Minibinder mutations against the tail terminator

Target, the tail terminator: MAAHGLQERRNTLAKLKTINGGRAWQGSVDDEAIIPRHTEDGSVMAYAVITFGAPVKTKRDRNLTNSELGQPHVLGATIACVAGDPDDAQDLMADVIELLVDWKPSESADAYEAKGGFGSRRPATENVPTRYIEGLYLETTVNQGVDWDHSVQN

Starting binder: SEEEEVREHIKNLVWLYDYMGMPSEMLKRQLAQVFLYFPNVDPRETLKEFDVSEKDIEEVIRILEEN

Predicted structure:
């Protein structure tokens, strides 16, 4: 298992599970039988799905060498905030923003920055009512071995 | 294996695109991130397995070449 970003991914999912009744998963939740639903009317309960990108090395001044300690990596996270009502999806997204934006997923990582988002609607199927989705894209930089002063020292 | 890890990342990203409505610009950027981290895995062959269009594959490769 690659070491870059693993702790940050684990910490982020654990943090996300602290809100909304813990209804957060990493990866796809496409088995319609396990989508959380309100018992009173069967509508979709708000839930979050988080997907992490592989860490990507940041670009540095090409005059710097690889002899320095490890380069920083950007870790991206996409959170789909899903609910059976558009206001509930927006409310969950607002809660996720309050929870994760400006929060550091580790001592060696920057605080997450919001870098984009999207809204969508998934039409009802035979077994699942319409779902509304508010997507949020966050990035952090994992700064292990990064010396920001490399550019100044050159 | 690296190929197995890459396929898992791509499966999740394509799922976000197909089912959650992730915009194609975000998809292509994040697909490129996977192949930057796993440079020994062929992006054309792998992305074709997930029915990514030739146009989008070329854009992912363009993003890869800019890094």

All structures and outcomes here came from computational predictions assessed at the interface, not from measurements.

Mutant 1. With leucine in place of Trp15 and aspartate in place of Asn67 in the binder, interaction was predicted to be disfavoured. Trp15, on helix 1, had rested against target Ser28, Val29 and Val49, whereas the terminal Asn67 only grazed target Lys59. The mutant could not be placed reliably. Losing the broad indole ring seemed the likelier cause, though neither mutation was tested alone. The starting design remained the current lead.

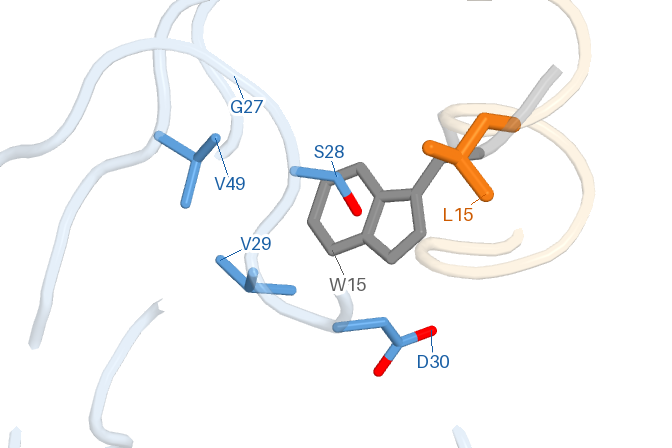
Leucine in place of Trp15 near target Ser28, Val29 and Val49, with the old side chain gray, the new one orange and target residues blue. Each close-up shows one of several predicted models, with close polar atoms joined by dashes; the description keeps to bonds found in a majority of the models.

Mutant 2. Methionine in place of His9 and Gln30, leucine in place of Pro23 and isoleucine in place of Tyr37 undermined the modelled interaction. His9 had hydrogen-bonded to the backbone of target Phe52, and Gln30 to target Thr78. Pro23 had lain against target Phe118, and Tyr37 against target Ala54 and Pro55. No dependable complex emerged to show which change mattered, and all were dropped.

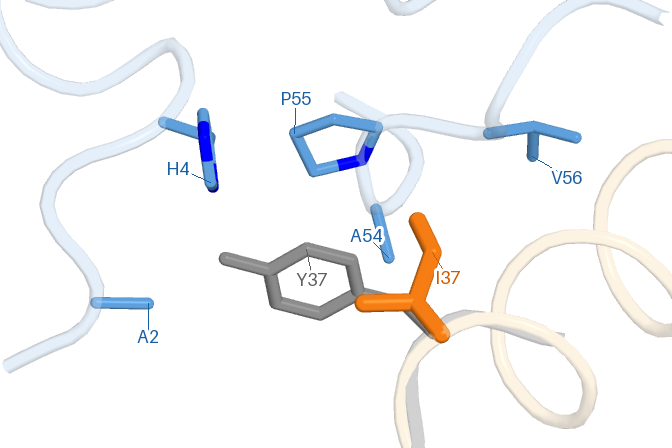
Isoleucine in place of Tyr37, overlaid on the earlier pose, near target Ala54 and Pro55.

Mutant 3. The effect of isoleucine in place of Tyr19 and alanine in place of Glu66 was a large improvement in predicted engagement. Tyr19, on helix 1, had leaned on target Arg122, whereas Ile19 hydrogen-bonded to it through its backbone. A smaller side chain may have let the arginine approach the main chain. However, position 66 also gave up a faint contact with target Lys59, so the credit could not be divided. Although binder Met26 and Gln30 stopped packing against target Tyr137, this became the current lead.

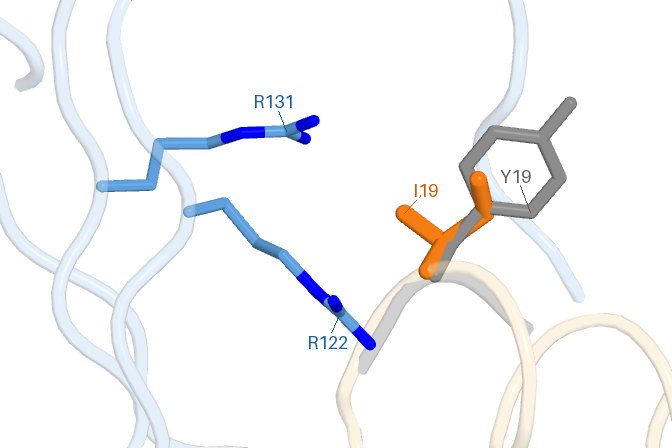
Isoleucine in place of Tyr19, near target Arg122 and Arg131.

Mutant 4. With tyrosine in place of His9 and histidine in place of Asn67, predicted binding weakened sharply. His9, on helix 1, had touched target Ala54, while Asn67 had no lasting partner. The mutant had no trustworthy placement, leaving the drop unexplained, and it was discarded.

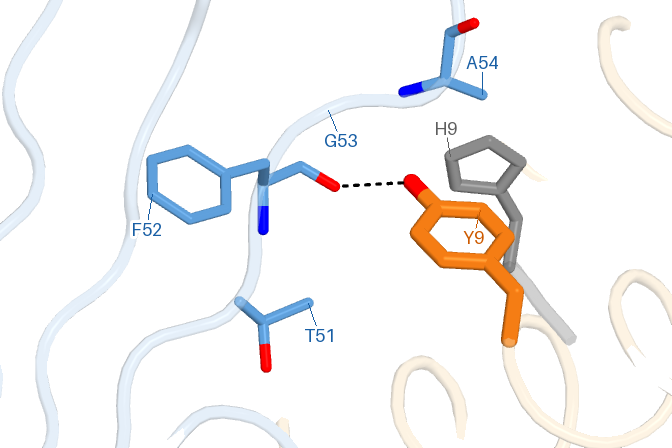
Tyrosine in place of His9, near target Phe52, Gly53 and Ala54.

Mutant 5. In the mutant with leucine in place of Asn12, interaction was computed to be strongly disfavoured. Asn12, on helix 1, had hydrogen-bonded to the backbone of target Ser28 and sat against target Thr51. Leucine is similar in size but lacks the amide, and it yielded no convincing complex, suggesting that this site needed a polar partner for the target backbone. Asn12 stayed.

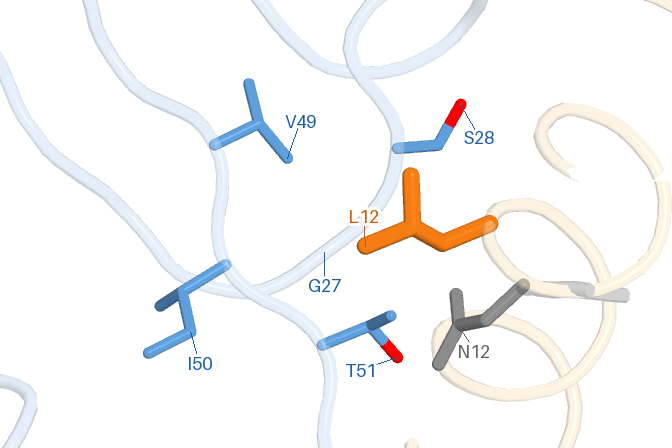
Leucine in place of Asn12, near target Gly27, Ser28 and Thr51.

Mutant 6. Phenylalanine in place of Leu27 and histidine in place of Asn67 reinforced the predicted interaction. Neither position made steady target contact before or after. Ile19 even lost its backbone hydrogen bond to target Arg122, and Met20 its packing against target Val82, so the contacts did not explain the gain. Phe27, on helix 2, may have altered the binder's internal packing. Both mutations entered the current lead.

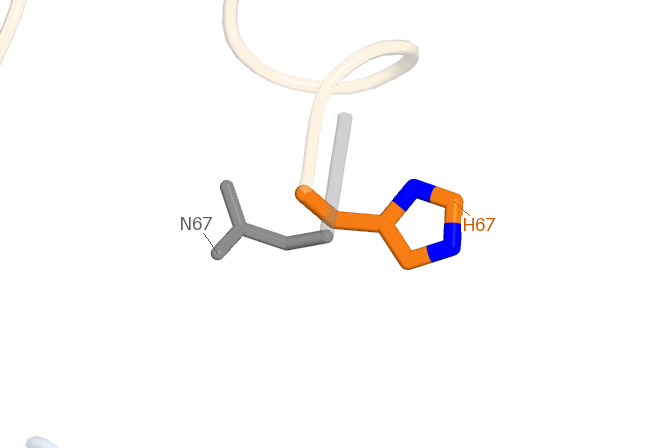
Histidine in place of Asn67, with no target residue close enough to draw.

Mutant 7. For tyrosine in place of Asp18, leucine in place of Ile19, proline in place of Met26 and valine in place of Gln33, modelled engagement fell far below the current lead's. Ile19 and, marginally, Asp18 had met target Arg122, while Met26 had covered target Phe118 and Gln33 target Val56. The mutant's position on the target was uncertain, and it was set aside. Proline lacks a backbone amide hydrogen and may have disrupted helix 2, but its effect was not isolated.

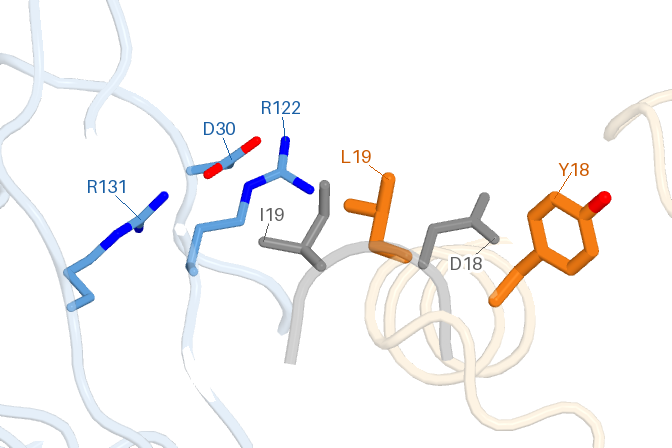
Leucine in place of Ile19 and tyrosine in place of Asp18, overlaid on the earlier pose, near target Asp30, Arg122 and Arg131.

Mutant 8. With tyrosine in place of His9, predicted binding improved. Both rings lay against target Gly53 and Ala54, and the larger one perhaps covered these small residues more fully. This mutant differed from mutant 4 only by Phe27, so tyrosine's value apparently depended on a binder residue outside the interface. It became the current lead.

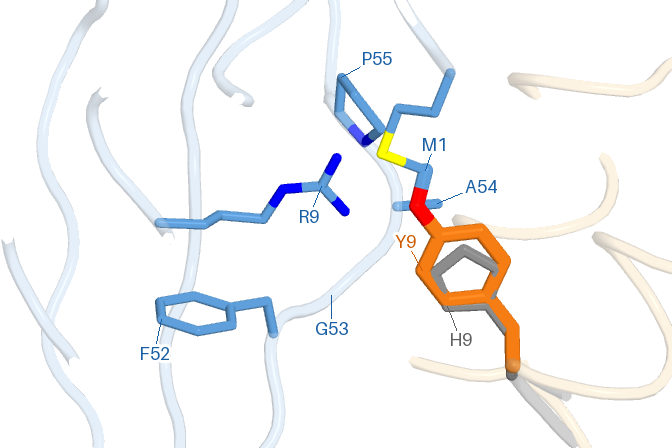
Tyrosine in place of His9, near target Gly53, Ala54 and Pro55.

Mutant 9. Phenylalanine in place of Tyr9, asparagine in place of Lys11, glutamine in place of Trp15 and threonine in place of Gln30 left the computed interaction heavily disfavoured. Tyr9 had covered target Gly53 and Ala54, and Trp15 had combined its packing with a hydrogen bond to the backbone of target Val29. Lys11 and Gln30 had only skimmed the target. No reliable binding mode was found, and the mutant was dropped. As in mutant 1, the loss of tryptophan was a plausible but unproven cause.

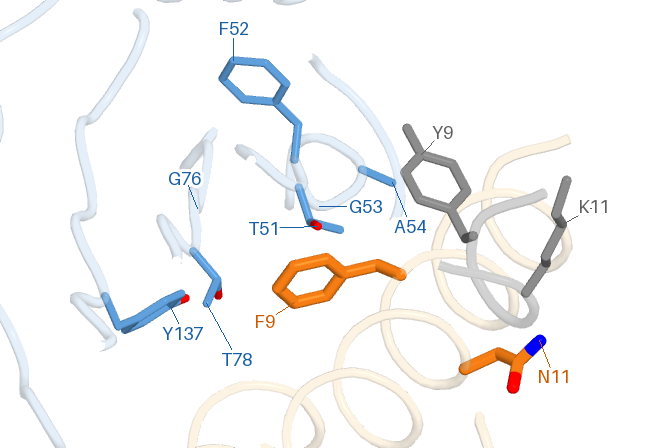
Phenylalanine in place of Tyr9 and asparagine in place of Lys11, with target Thr51, Gly53 and Ala54.

Mutant 10. Alanine in place of Gln33 and isoleucine in place of Thr46 severely undermined the predicted interaction. Gln33, on helix 2, had pressed against target Val56, while the shorter alanine only brushed target Ala54 and Val56. Position 46, on helix 3, had no steady target contact in either form. Lost packing or a disturbed binder fold could have been responsible, and the current lead stood.

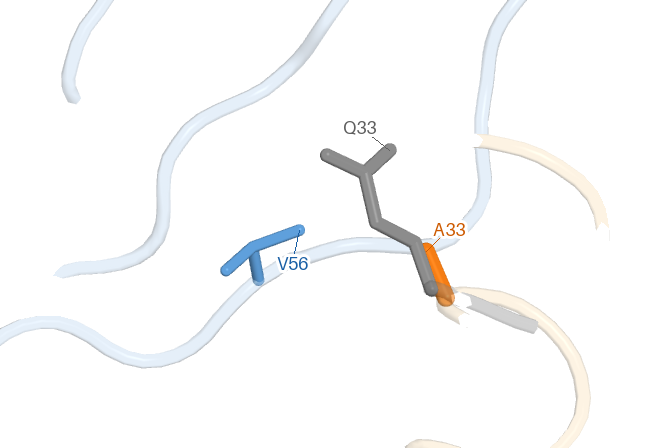
Alanine in place of Gln33, near target Val56.

Mutant 11. The effect of leucine in place of Val41 was a large reduction in expected engagement. Neither side chain at this loop position held onto the target, yet binder Tyr37 lost a hydrogen bond to target His4 and gained packing against target Val56. The longer leucine may have shifted the neighbouring end of helix 2. Val41 was retained.

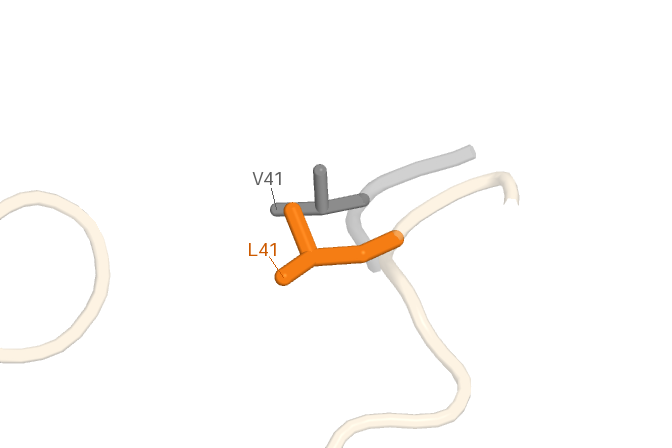
Leucine in place of Val41, with no target residue close enough to draw.

Mutant 12. With aspartate in place of Glu2, histidine in place of Tyr17 and alanine in place of both Gln33 and Leu64, modelled binding improved. Positions 2, 17 and 64 made no persistent target contact, and Ala33 again reduced packing against target Val56 to a light touch. Binder Met26 regained its contact with target Tyr137, which may have helped, though no single mutation could be credited. The tolerance of Ala33 here cast suspicion on Ile46 in mutant 10. All four mutations passed into the current lead.

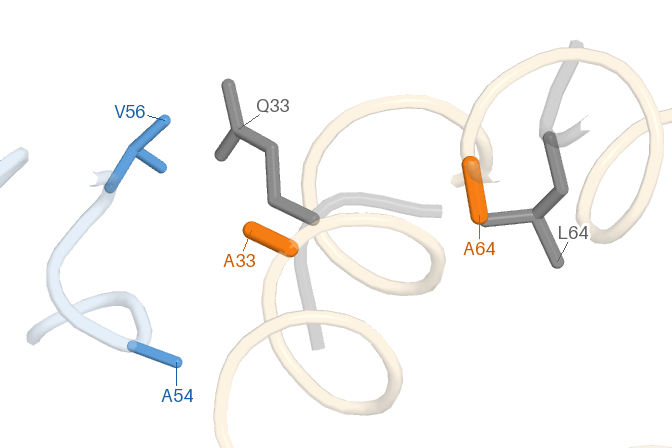
Alanine in place of Gln33 and Leu64, with target Ala54 and Val56.

Mutant 13. In the mutant with glutamine in place of Glu5 and isoleucine in place of Gln30, interaction was predicted to be strongly disfavoured. Glu5, on helix 1, had packed against target Met1 and hydrogen-bonded to its backbone, whereas Gln5 scarcely reached target Ala2. The negative charge may have suited the target's amino terminus. Position 30 stayed peripheral, but packing disappeared between Asn12 and target Gly27, Met22 and target Thr78, and Met26 and target Tyr137. Either mutation could have contributed, and neither was kept.

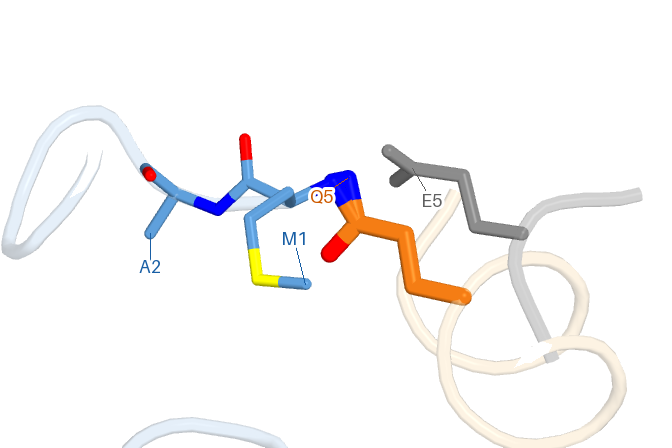
Glutamine in place of Glu5, near target Met1 and Ala2.

Mutant 14. Asparagine in place of Leu16 and valine in place of Tyr37 greatly undermined the computed interaction. Position 16, on helix 1, traded packing against target Thr51 and Thr78 for a hydrogen bond to the former, possibly poor compensation for burying an amide. Val37, on helix 2, touched target Ala54 and Val56 but lacked tyrosine's hydrogen bonds to target His4 and its reach to target Ala2 and Pro55. Binder Asn12 and Val34 also lost contacts. The two effects could not be separated, and the current lead was unchanged.

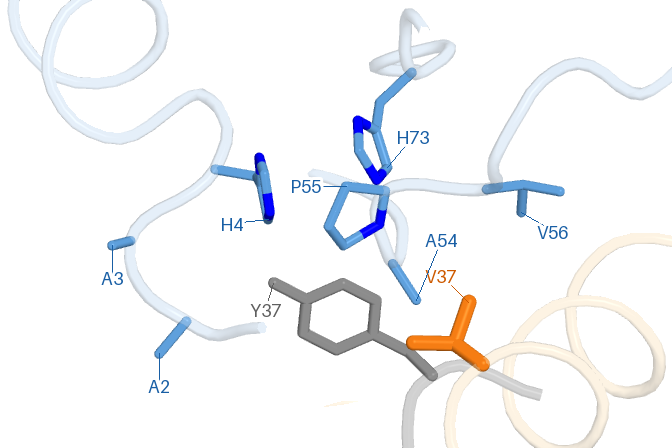
Valine in place of Tyr37, near target His4, Ala54, Pro55 and Val56.

Mutant 15. For methionine in place of Gln30 and leucine in place of Ala33, predicted engagement was much lower than the current lead's. Both helix 2 positions gained packing, Met30 against target Tyr137 and Leu33 against target Val56. However, Asn12 lost its contact with target Gly27 and its hydrogen bonds to target Ser28. Added bulk on helix 2 may have tilted helix 1 off that loop. The pair was discarded.

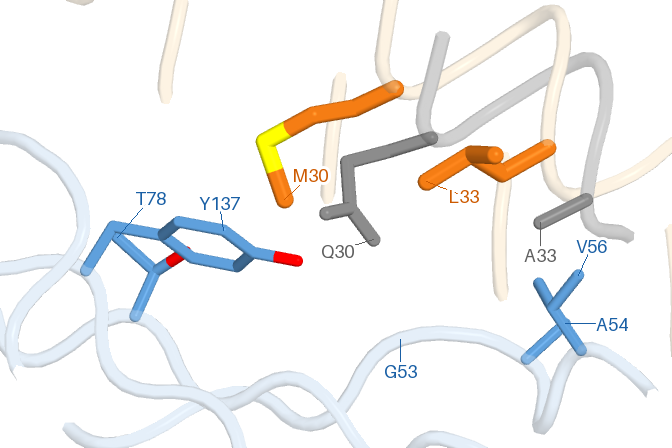
Methionine in place of Gln30 and leucine in place of Ala33, near target Val56 and Tyr137.

Mutant 16. With serine in place of both Asn12 and Trp15, expected binding weakened greatly. Together these residues had gripped the target loop from Gly27 to Asp30 and packed against target Val49 and Thr51. Serine can hydrogen-bond but was probably too short to replace them. No credible complex resulted, and the current lead was kept.

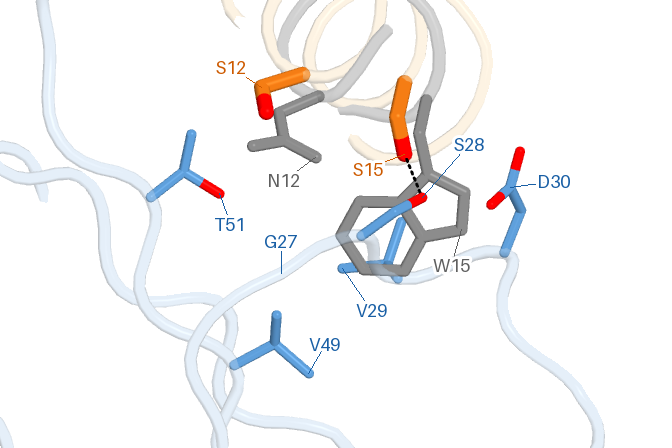
Serine in place of Asn12 and Trp15, near target Ser28, Val29, Asp30 and Thr51.

The best design overall was mutant 12, which had a confidently modelled interface and was predicted to bind far better than the start.

Final binder: SDEEEVREYIKNLVWLHDIMGMPSEMFKRQLAAVFLYFPNVDPRETLKEFDVSEKDIEEVIRIAEAH

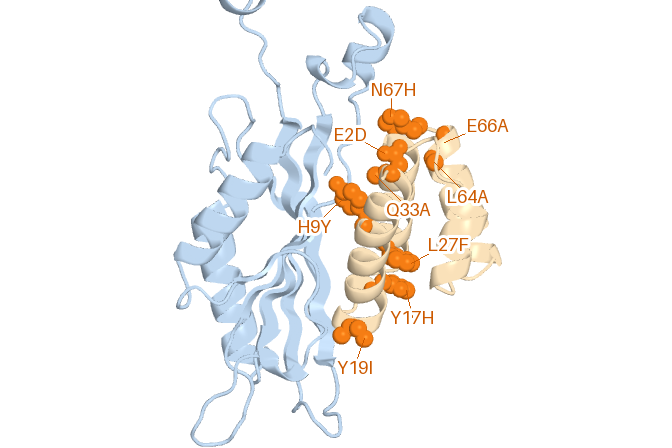
The final complex, with the target pale blue, the binder pale orange and side chains that differ from the start as orange spheres.

Against this target, the predictions favoured a helix 1 that paired hydrogen bonding with packing. An amide at position 12 and tryptophan at 15 held the target's Gly27 to Asp30 loop, and glutamate at 5 reached target Met1. Tyrosine at 9 suited target Gly53 and Ala54 when binder Phe27 was present. Nonpolar Leu16, Met20, Met22, Pro23 and Met26 covered the target strands around Thr78, Ala80, Phe118 and Tyr137, with Ile19 beside target Arg122. On helix 2, tyrosine at 37 supplied both a ring for target Ala54 and Pro55 and hydrogen bonds to target His4. Most of these preferences rested on contacts and combined mutations rather than single changes.

The predictions argued against a nonpolar residue at 12 and a larger one at 41. Less directly, they also disfavoured shrinking Trp15 or Tyr37, making Leu16 polar, putting proline in helix 2, and adding hydrophobic bulk at 30 and 33 at the expense of Asn12's hydrogen bonds.